User: Which surface of the target does this minibinder cover? The target is homologous-pairing protein 2 homolog from Sarcopterygii, and the binder has 63 residues.

Target sequence: MSKSKDAAATSVVLKYLNDQNRPYSAQDVFGNLQKEHGLGKTAVVKALEQLAQQGQLKEKVYGKQKIYFADQDQFSAVSDSDLKRLDSQISELSTKVQSVQQSCRQMDSGL

Starting binder: PSPEIKAARGQAYFVILEAMDPPTSKESVRRLVRKNRYTLERQARKDPDVARAYQGVLRMLRQ

This is the structural model for those sequences.
């Protein structure tokens, strides 16, 4: 019985979808995971279908295409203001890092 | 990436997917885009697929 092998494939697929948090077709998931994890297409498709059936992933049909994506309930909603605040913090930290790096270069260049 | 960046990525795609769902009215789509404009524009700058989809939604809203 390949129960642990199936669980490993399911875990890799679920983690990938949760980490990327964007929609993918089954073919795209296979192509991406084949490169990094060597999973076969049948294993990926089986994992996607099982995860969607269990409610751990979402699936939706748009036109002729079926896509899979992470369950959005696991993420806290982010507002525009929250994201603006985060971007401001990133900009401020980037400026501080630049200033420290510049100070380090000035101390190092005694020539 | 931080949990906030993962959430922003998903939210941009989710807004676009909802906007393209056939029963959604144009007025509902305008409200949704307006509520999430910063997130949509930010993620469109980072991801060409989001940019393309977002442009499609904006064209739909114009007529």
């Amino acid at each position: 019985m390949s129960k642990s092998k199936d669980a490993a494939a399911t875990s890799v697929v679920l983690k990938y979808l949760n980490d990327q948090n964007r929609p993918y077709s089954a073919q795209d998931v296979f192509g991406n995971l084949q490169k990094e994890h060597g999973l076969g297409k049948t294993a990926v498709v089986k994992a996607l279908e099982q995860l969607a059936q269990q409610g751990q992933l979402k699936e939706k049909v748009y036109g002729k295409q079926k896509i899979y994506f992470a369950d959005q309930d696991q993420f806290s909603a982010v507002s525009d203001s929250d994201l603006k605040r985060l971007d401001s913090q990133i900009s401020e930290l980037s400026t501080k890092v630049q200033s420290v790096q510049q100070s380090c270069r000035q101390m190092d260049s005694g020539l | 990436p931080s949990p906030e960046i993962k959430a922003a990525r998903g939210q941009a795609y989710f807004v676009i997917l909802e906007a393209m769902d056939p029963p959604t009215s144009k007025e509902s789509v305008r409200r949704l885009v307006r509520k999430n404009r910063y997130t949509l524009e930010r993620q469109a700058r980072k991801d060409p697929d989001v940019a393309r989809a977002y442009q499609g939604v904006l064209r739909m809203l114009r007529q």

Model: The binder's first helix lies across target residues Asp19 to Pro23, reaching the strand residues Tyr62 and Ile67 at one end and Phe75, Val78 and Leu86 toward the other. Its second helix meets the target helix bearing Asp80, Leu83, Lys84 and Asp87. All structures and effects on binding here are a prediction model's presumably reasonable guesses, not measurements.

User: Each trial builds on the best design so far, the parent sequence. Is R9Y an upgrade?

Model: No, a predicted downgrade. Binder Arg9, in the first helix, hydrogen-bonds to the backbone of target Asp19 and Gln20. With tyrosine, the binder has no reliable placement, perhaps because a rigid ring fits poorly against that backbone.

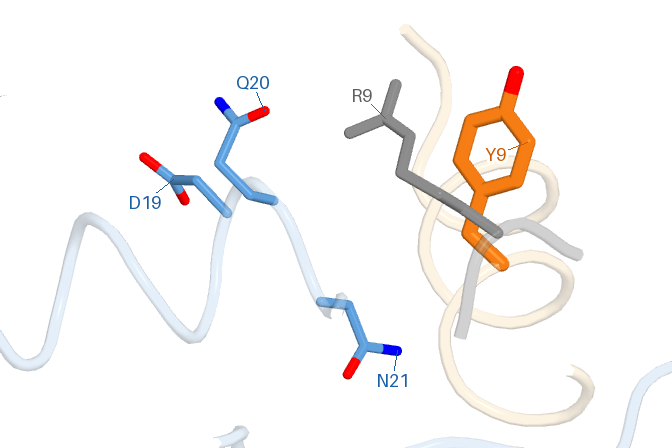
R9Y, with the old side chain in gray, the new one in orange, and target Asp19, Gln20 and Asn21 in blue. Throughout, dashed lines are the polar contacts of just the one model drawn; a bond that most other predictions lack is treated as absent in the text.

User: Where does the A7L variant land relative to the parent sequence?

Model: Below it, in the predictions. Binder Ala7 rests against target Val78, and the leucine variant finds no convincing position. The space probably suits only a small side chain.

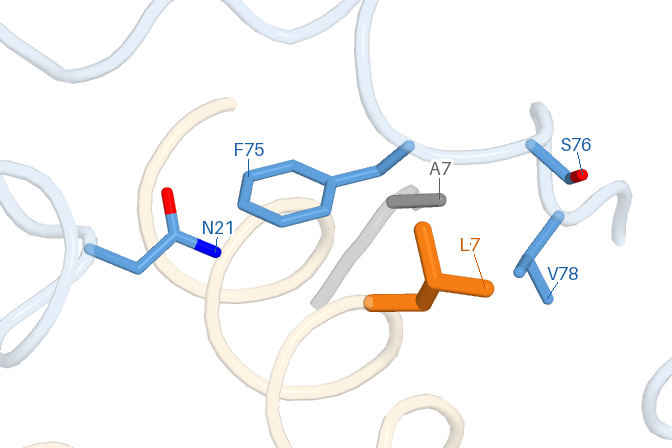
A7L beside target Asn21, Phe75, Ser76 and Val78.

User: Does the variant with Y13K and L17E show enhanced affinity?

Model: No, predicted affinity is diminished. Binder Tyr13 lies against target Arg22 and Pro23, and binder Leu17 against target Tyr62 and Ile67. With both charged, the complex becomes uncertain. Lost nonpolar packing is a likely cause, but this trial cannot apportion the blame.

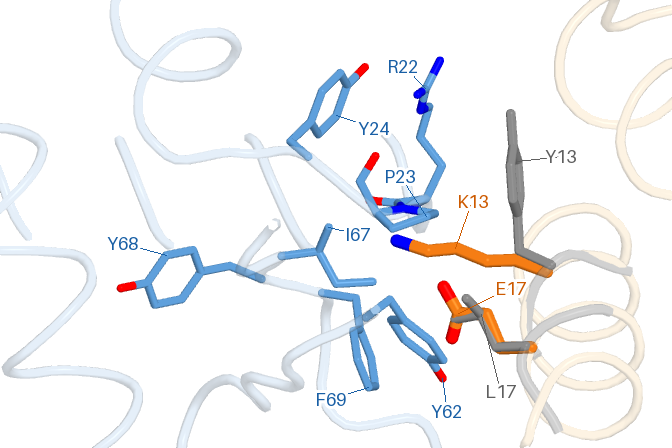
Y13K and L17E laid onto the earlier design's pose, near target Arg22, Pro23, Tyr62 and Ile67.

User: Does K6I improve binding, or is it a liability?

Model: It improves predicted binding, and joins the parent sequence. Binder Lys6 forms a salt bridge with target Asp19 and touches Phe75. Isoleucine gives up the bridge, keeps the backbone hydrogen bond to target Asn21, and nestles against Asn21 and Phe75. Compact nonpolar packing seems worth more here than the charge pair.

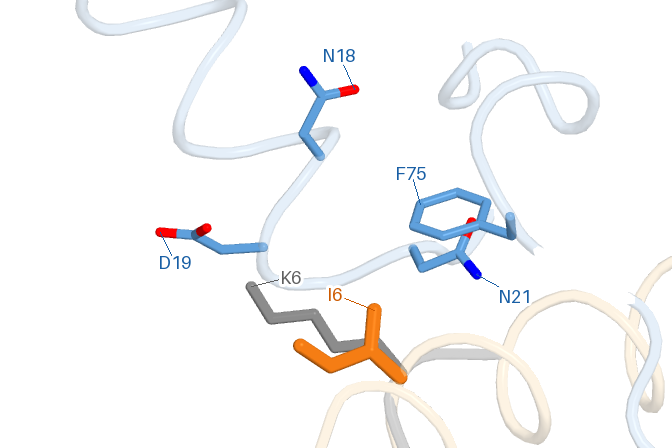
K6I among target Asn18, Asp19, Asn21 and Phe75.

User: How does A8M change affinity for the target?

Model: It probably lowers it, by the prediction. Binder Ala8 sits against target Leu83, and with methionine no dependable arrangement emerges. The longer side chain may crowd a close approach between helices.

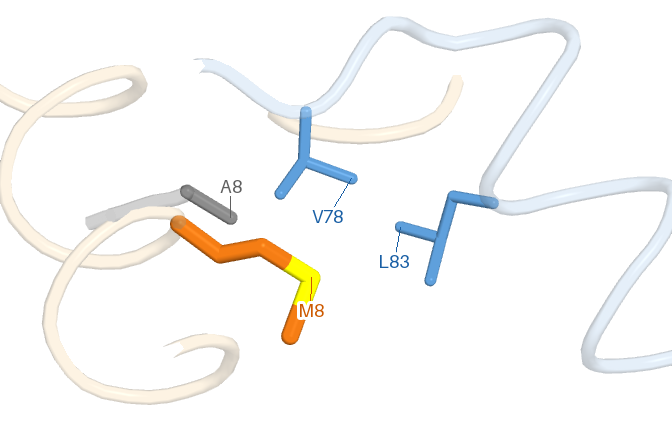
A8M next to target Val78 and Leu83.

User: In which direction does Y13W push binding?

Model: Upward, as modelled, so Trp13 is carried forward. It loses the tyrosine's hydrogen bond to target Arg22 but still covers Arg22 and Pro23, plausibly more fully with its larger ring. Elsewhere, binder Gln11 gains contact with target Ala77 and binder Leu17 with target Pro23, while binder Phe14 leaves target Gln72.

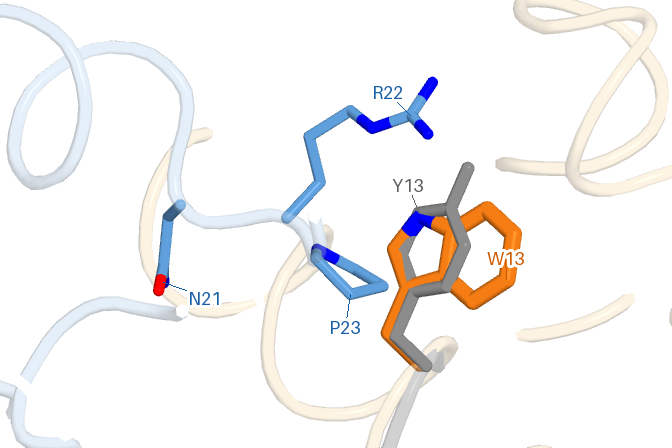
Y13W with target Asn21, Arg22 and Pro23.

User: Is Y38R an upgrade?

Model: No, a large predicted downgrade. Binder Tyr38, in the second helix, lies on target Asp80, Leu83 and Lys84, with hydrogen bonds to Asp87 and, through its backbone, Asp80. The arginine variant cannot be placed with confidence. Despite the nearby acids, this patch appears to prefer a ring to a positive charge.

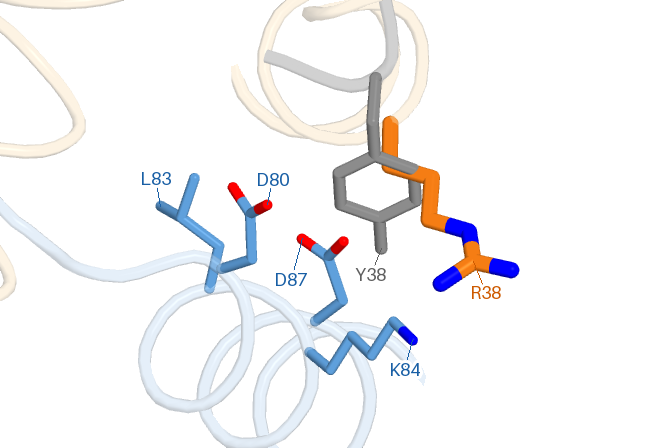
Y38R beside target Asp80, Leu83, Lys84 and Asp87.

User: Where does Y38F land relative to the parent sequence?

Model: On par in the predictions, so Tyr38 stays. Phenylalanine loses both hydrogen bonds yet still rests on target Asp80, Leu83 and Lys84, suggesting that the ring matters most. Meanwhile binder Gln11 loses its packing against target Ala77 and Val78, and binder Leu17 trades target Ile67 for Phe69.

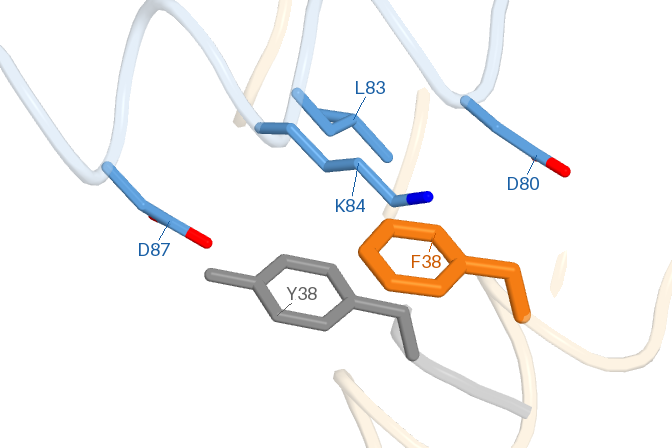
Y38F beside target Asp80, Leu83, Lys84 and Asp87.

User: Does the F14A variant show enhanced affinity over the parent sequence?

Model: Yes, computed affinity is enhanced, and the replacement is kept. Binder Phe14 has no consistent partner, while alanine just grazes target Phe69. Binder Trp13 and Leu17 now both reach that ring, though Leu17 loses target Ile67. Removing bulk may let the neighbors settle closer.

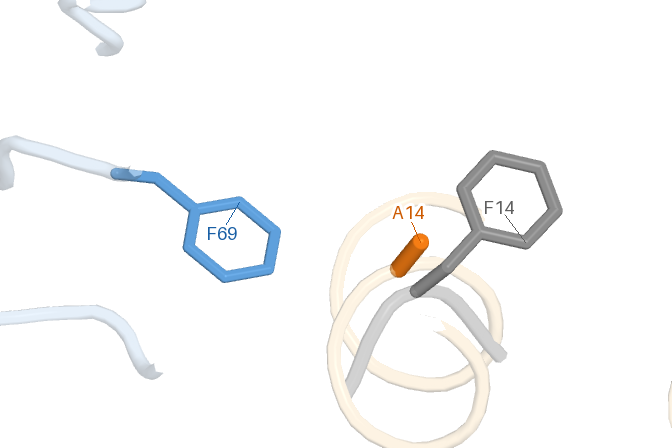
F14A near target Phe69.

User: Does W13M improve binding, or is it a liability?

Model: It's a severe predicted liability. Binder Trp13 spans target Arg22, Pro23 and Phe69, and methionine leaves the binder without a trustworthy position. A thin, flexible chain presumably cannot stand in for a broad aromatic face.

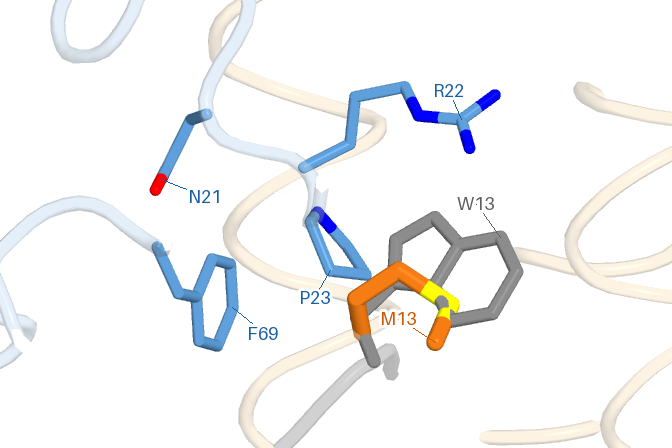
W13M laid onto the earlier design's pose, with target Asn21, Arg22, Pro23 and Phe69.

User: How does I5E change affinity?

Model: It probably leaves it unchanged, as modelled, and the parent sequence stands. Binder Ile5 leans on target Leu86, which glutamate only brushes. The backbone hydrogen bonds from binder Arg37, Tyr38 and Thr39 to target Asp80 also disappear, so neither they nor that packing seem essential.

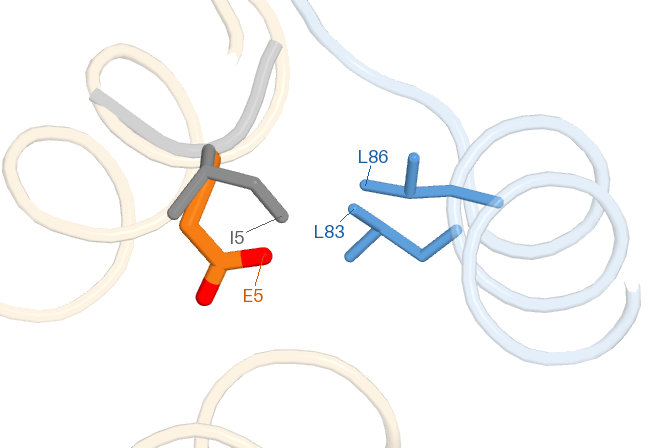
I5E next to target Leu83 and Leu86.

User: In which direction do I5E and P23R together push binding?

Model: Upward, in the prediction, and both enter the parent sequence. Binder Glu5 again only brushes target Leu86, the same backbone bonds vanish, and binder Leu17 regains target Ile67. Since I5E alone is neutral, P23R seems to make the difference, by itself or in combination. Yet this binder loop position has no steady target contact before or after, so the contacts do not clearly explain the gain.

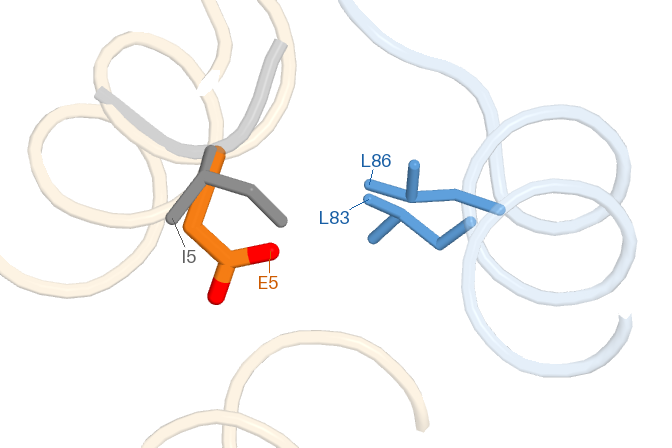
The I5E replacement of this pair, with target Leu83 and Leu86.

User: Is L17D an upgrade?

Model: No, a computed downgrade. Binder Leu17 fits among target Pro23, Lys60, Tyr62, Ile67 and Phe69. Aspartate makes a salt bridge with Lys60 and a hydrogen bond to Tyr62 but loses the packing. Those polar bonds probably cannot repay the cost of taking a charge out of water at a largely nonpolar patch.

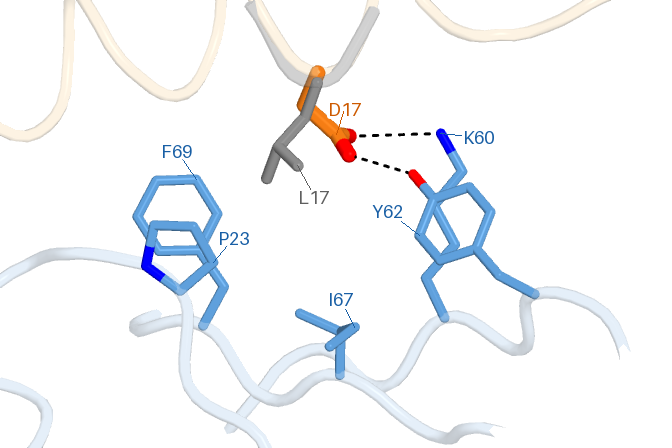
L17D among target Pro23, Lys60, Tyr62, Ile67 and Phe69.

User: Where does the variant with E4I and D49E land?

Model: On par with the parent sequence, as predicted, so neither is kept. Binder Ile4 presses on target Val78 and Leu86, which Glu4 only skims. In the third helix, Glu49 preserves Asp49's salt bridge with target Arg22. Binder Arg9 loses its bond to target Asp19, and binder Gln11 its contact with target Ala77, so gains and losses may cancel.

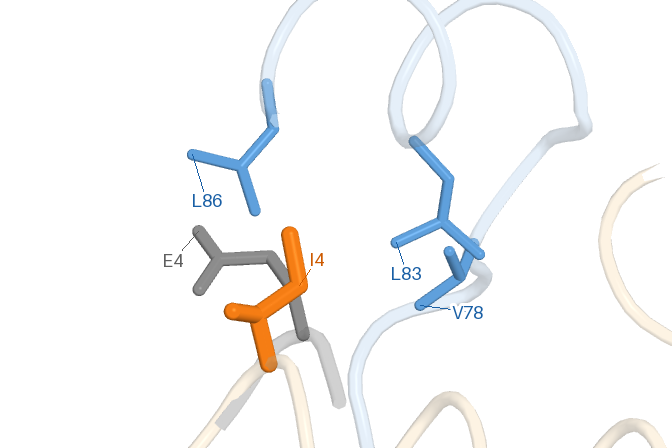
The E4I replacement of this pair, with target Val78, Leu83 and Leu86.

User: Does the E4K variant show enhanced affinity?

Model: No, expected affinity is comparable, and Glu4 stays. Lysine gains a salt bridge with target Asp82 but comes near the positive target Arg85, which may offset the attraction. Binder Gln11 again loses target Ala77.

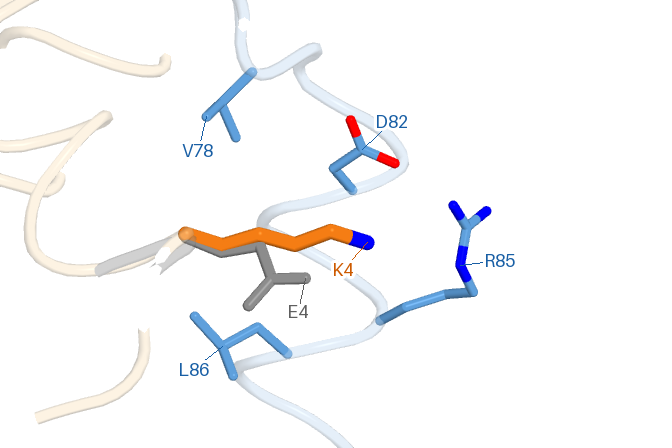
E4K near target Val78, Asp82, Arg85 and Leu86.

User: Does I6Y improve binding, or is it a liability?

Model: It's a predicted liability. Tyrosine keeps the backbone hydrogen bond to target Asn21 but loses isoleucine's packing against Asn21 and Phe75, probably because the ring is too large for the niche. New contacts elsewhere, including binder Ala7 against target Val78, do not make up for it.

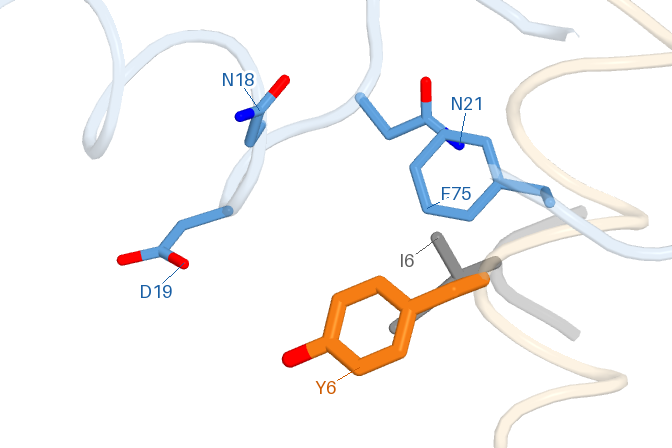
I6Y among target Asn18, Asp19, Asn21 and Phe75.

User: How does R9T change affinity?

Model: It probably leaves it unchanged, by the prediction, so Arg9 remains. Threonine lightly touches target Gln20 and Asn21, without arginine's hydrogen bonds to the target backbone. Those bonds thus look dispensable, which points to bulk or shape as the trouble in the R9Y trial.

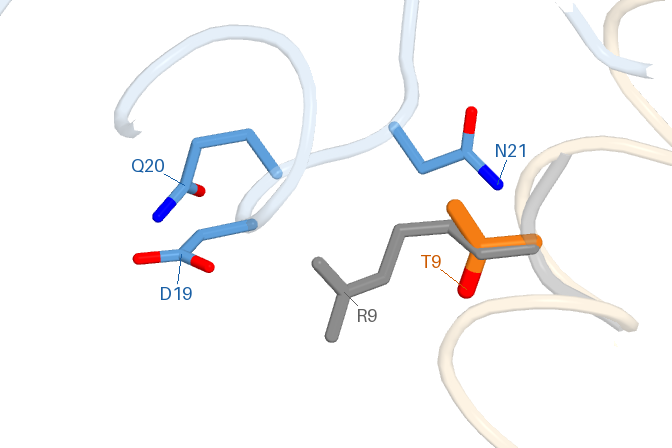
R9T beside target Asp19, Gln20 and Asn21.

User: In which direction does P1M push binding?

Model: Nowhere; modelled binding stays put, and Pro1 is retained. Neither residue at the binder's tip holds a contact with the target. Binder Arg9 exchanges its bond to target Asp19 for contact with Arg22, to no evident effect.

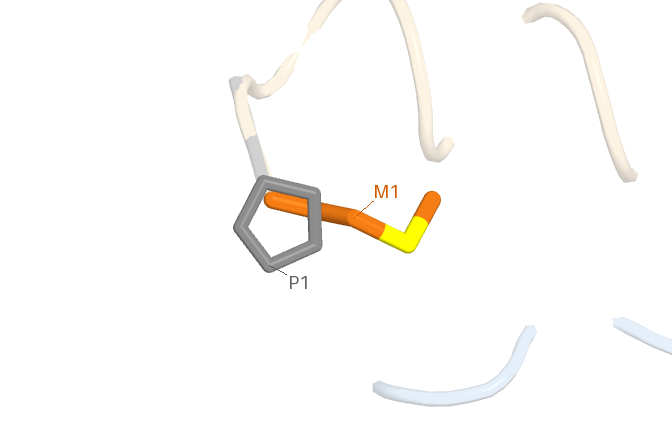
P1M, with no target residue close enough to be drawn.

User: Is G10S an upgrade?

Model: No, a large predicted downgrade. Binder Gly10 lies just within reach of target Asn21, Phe69 and Gln72, and the serine variant has no credible placement. The first helix probably passes so close that even a small side chain interferes.

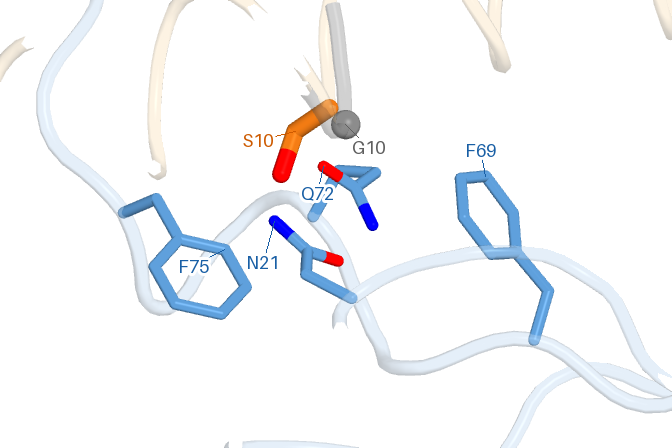
G10S laid onto the earlier design's pose, with target Asn21, Phe69, Gln72 and Phe75.

User: Which design ranks highest overall?

Model: The one carrying I5E, K6I, Y13W, F14A and P23R. It ranks far above the start in predicted binding, and its interface is modelled with confidence.

Final binder: PSPEEIAARGQAWAVILEAMDPRTSKESVRRLVRKNRYTLERQARKDPDVARAYQGVLRMLRQ

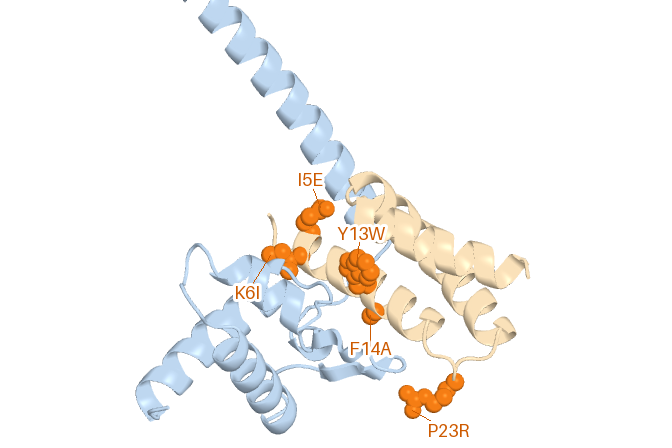
The whole final complex, with the target in pale blue, the binder in pale orange, and side chains that differ from the start as orange spheres.

User: What does this target want from a binder?

Model: The predictions favor closely fitted nonpolar packing. On the binder's first helix, that means a compact branched residue, Ile6, against target Asn21 and Phe75; a broad aromatic, Trp13, over target Arg22, Pro23 and Phe69; and an aliphatic residue, Leu17, on the target's strands. On the second helix, position 38 favors a ring against target Asp80, Leu83 and Lys84, with tyrosine and phenylalanine about equal.

Between these anchors, the predictions favor small binder residues: Ala7, Ala8, Ala14 and especially Gly10. Binder positions 1, 4 and 5 tolerate the replacements tried, and position 9 accepts threonine but not tyrosine. The modelled interface also keeps a hydrogen bond from binder Gln11 to the backbone of target Val78, and salt bridges from binder Arg42 to target Asp87 and binder Asp49 to target Arg22, though no trial isolates their worth.

The predictions argue against adding bulk where the first helix runs close to the target, removing the rings at binder positions 13 and 38, and trading a nonpolar anchor for a charge, even one that forms a salt bridge.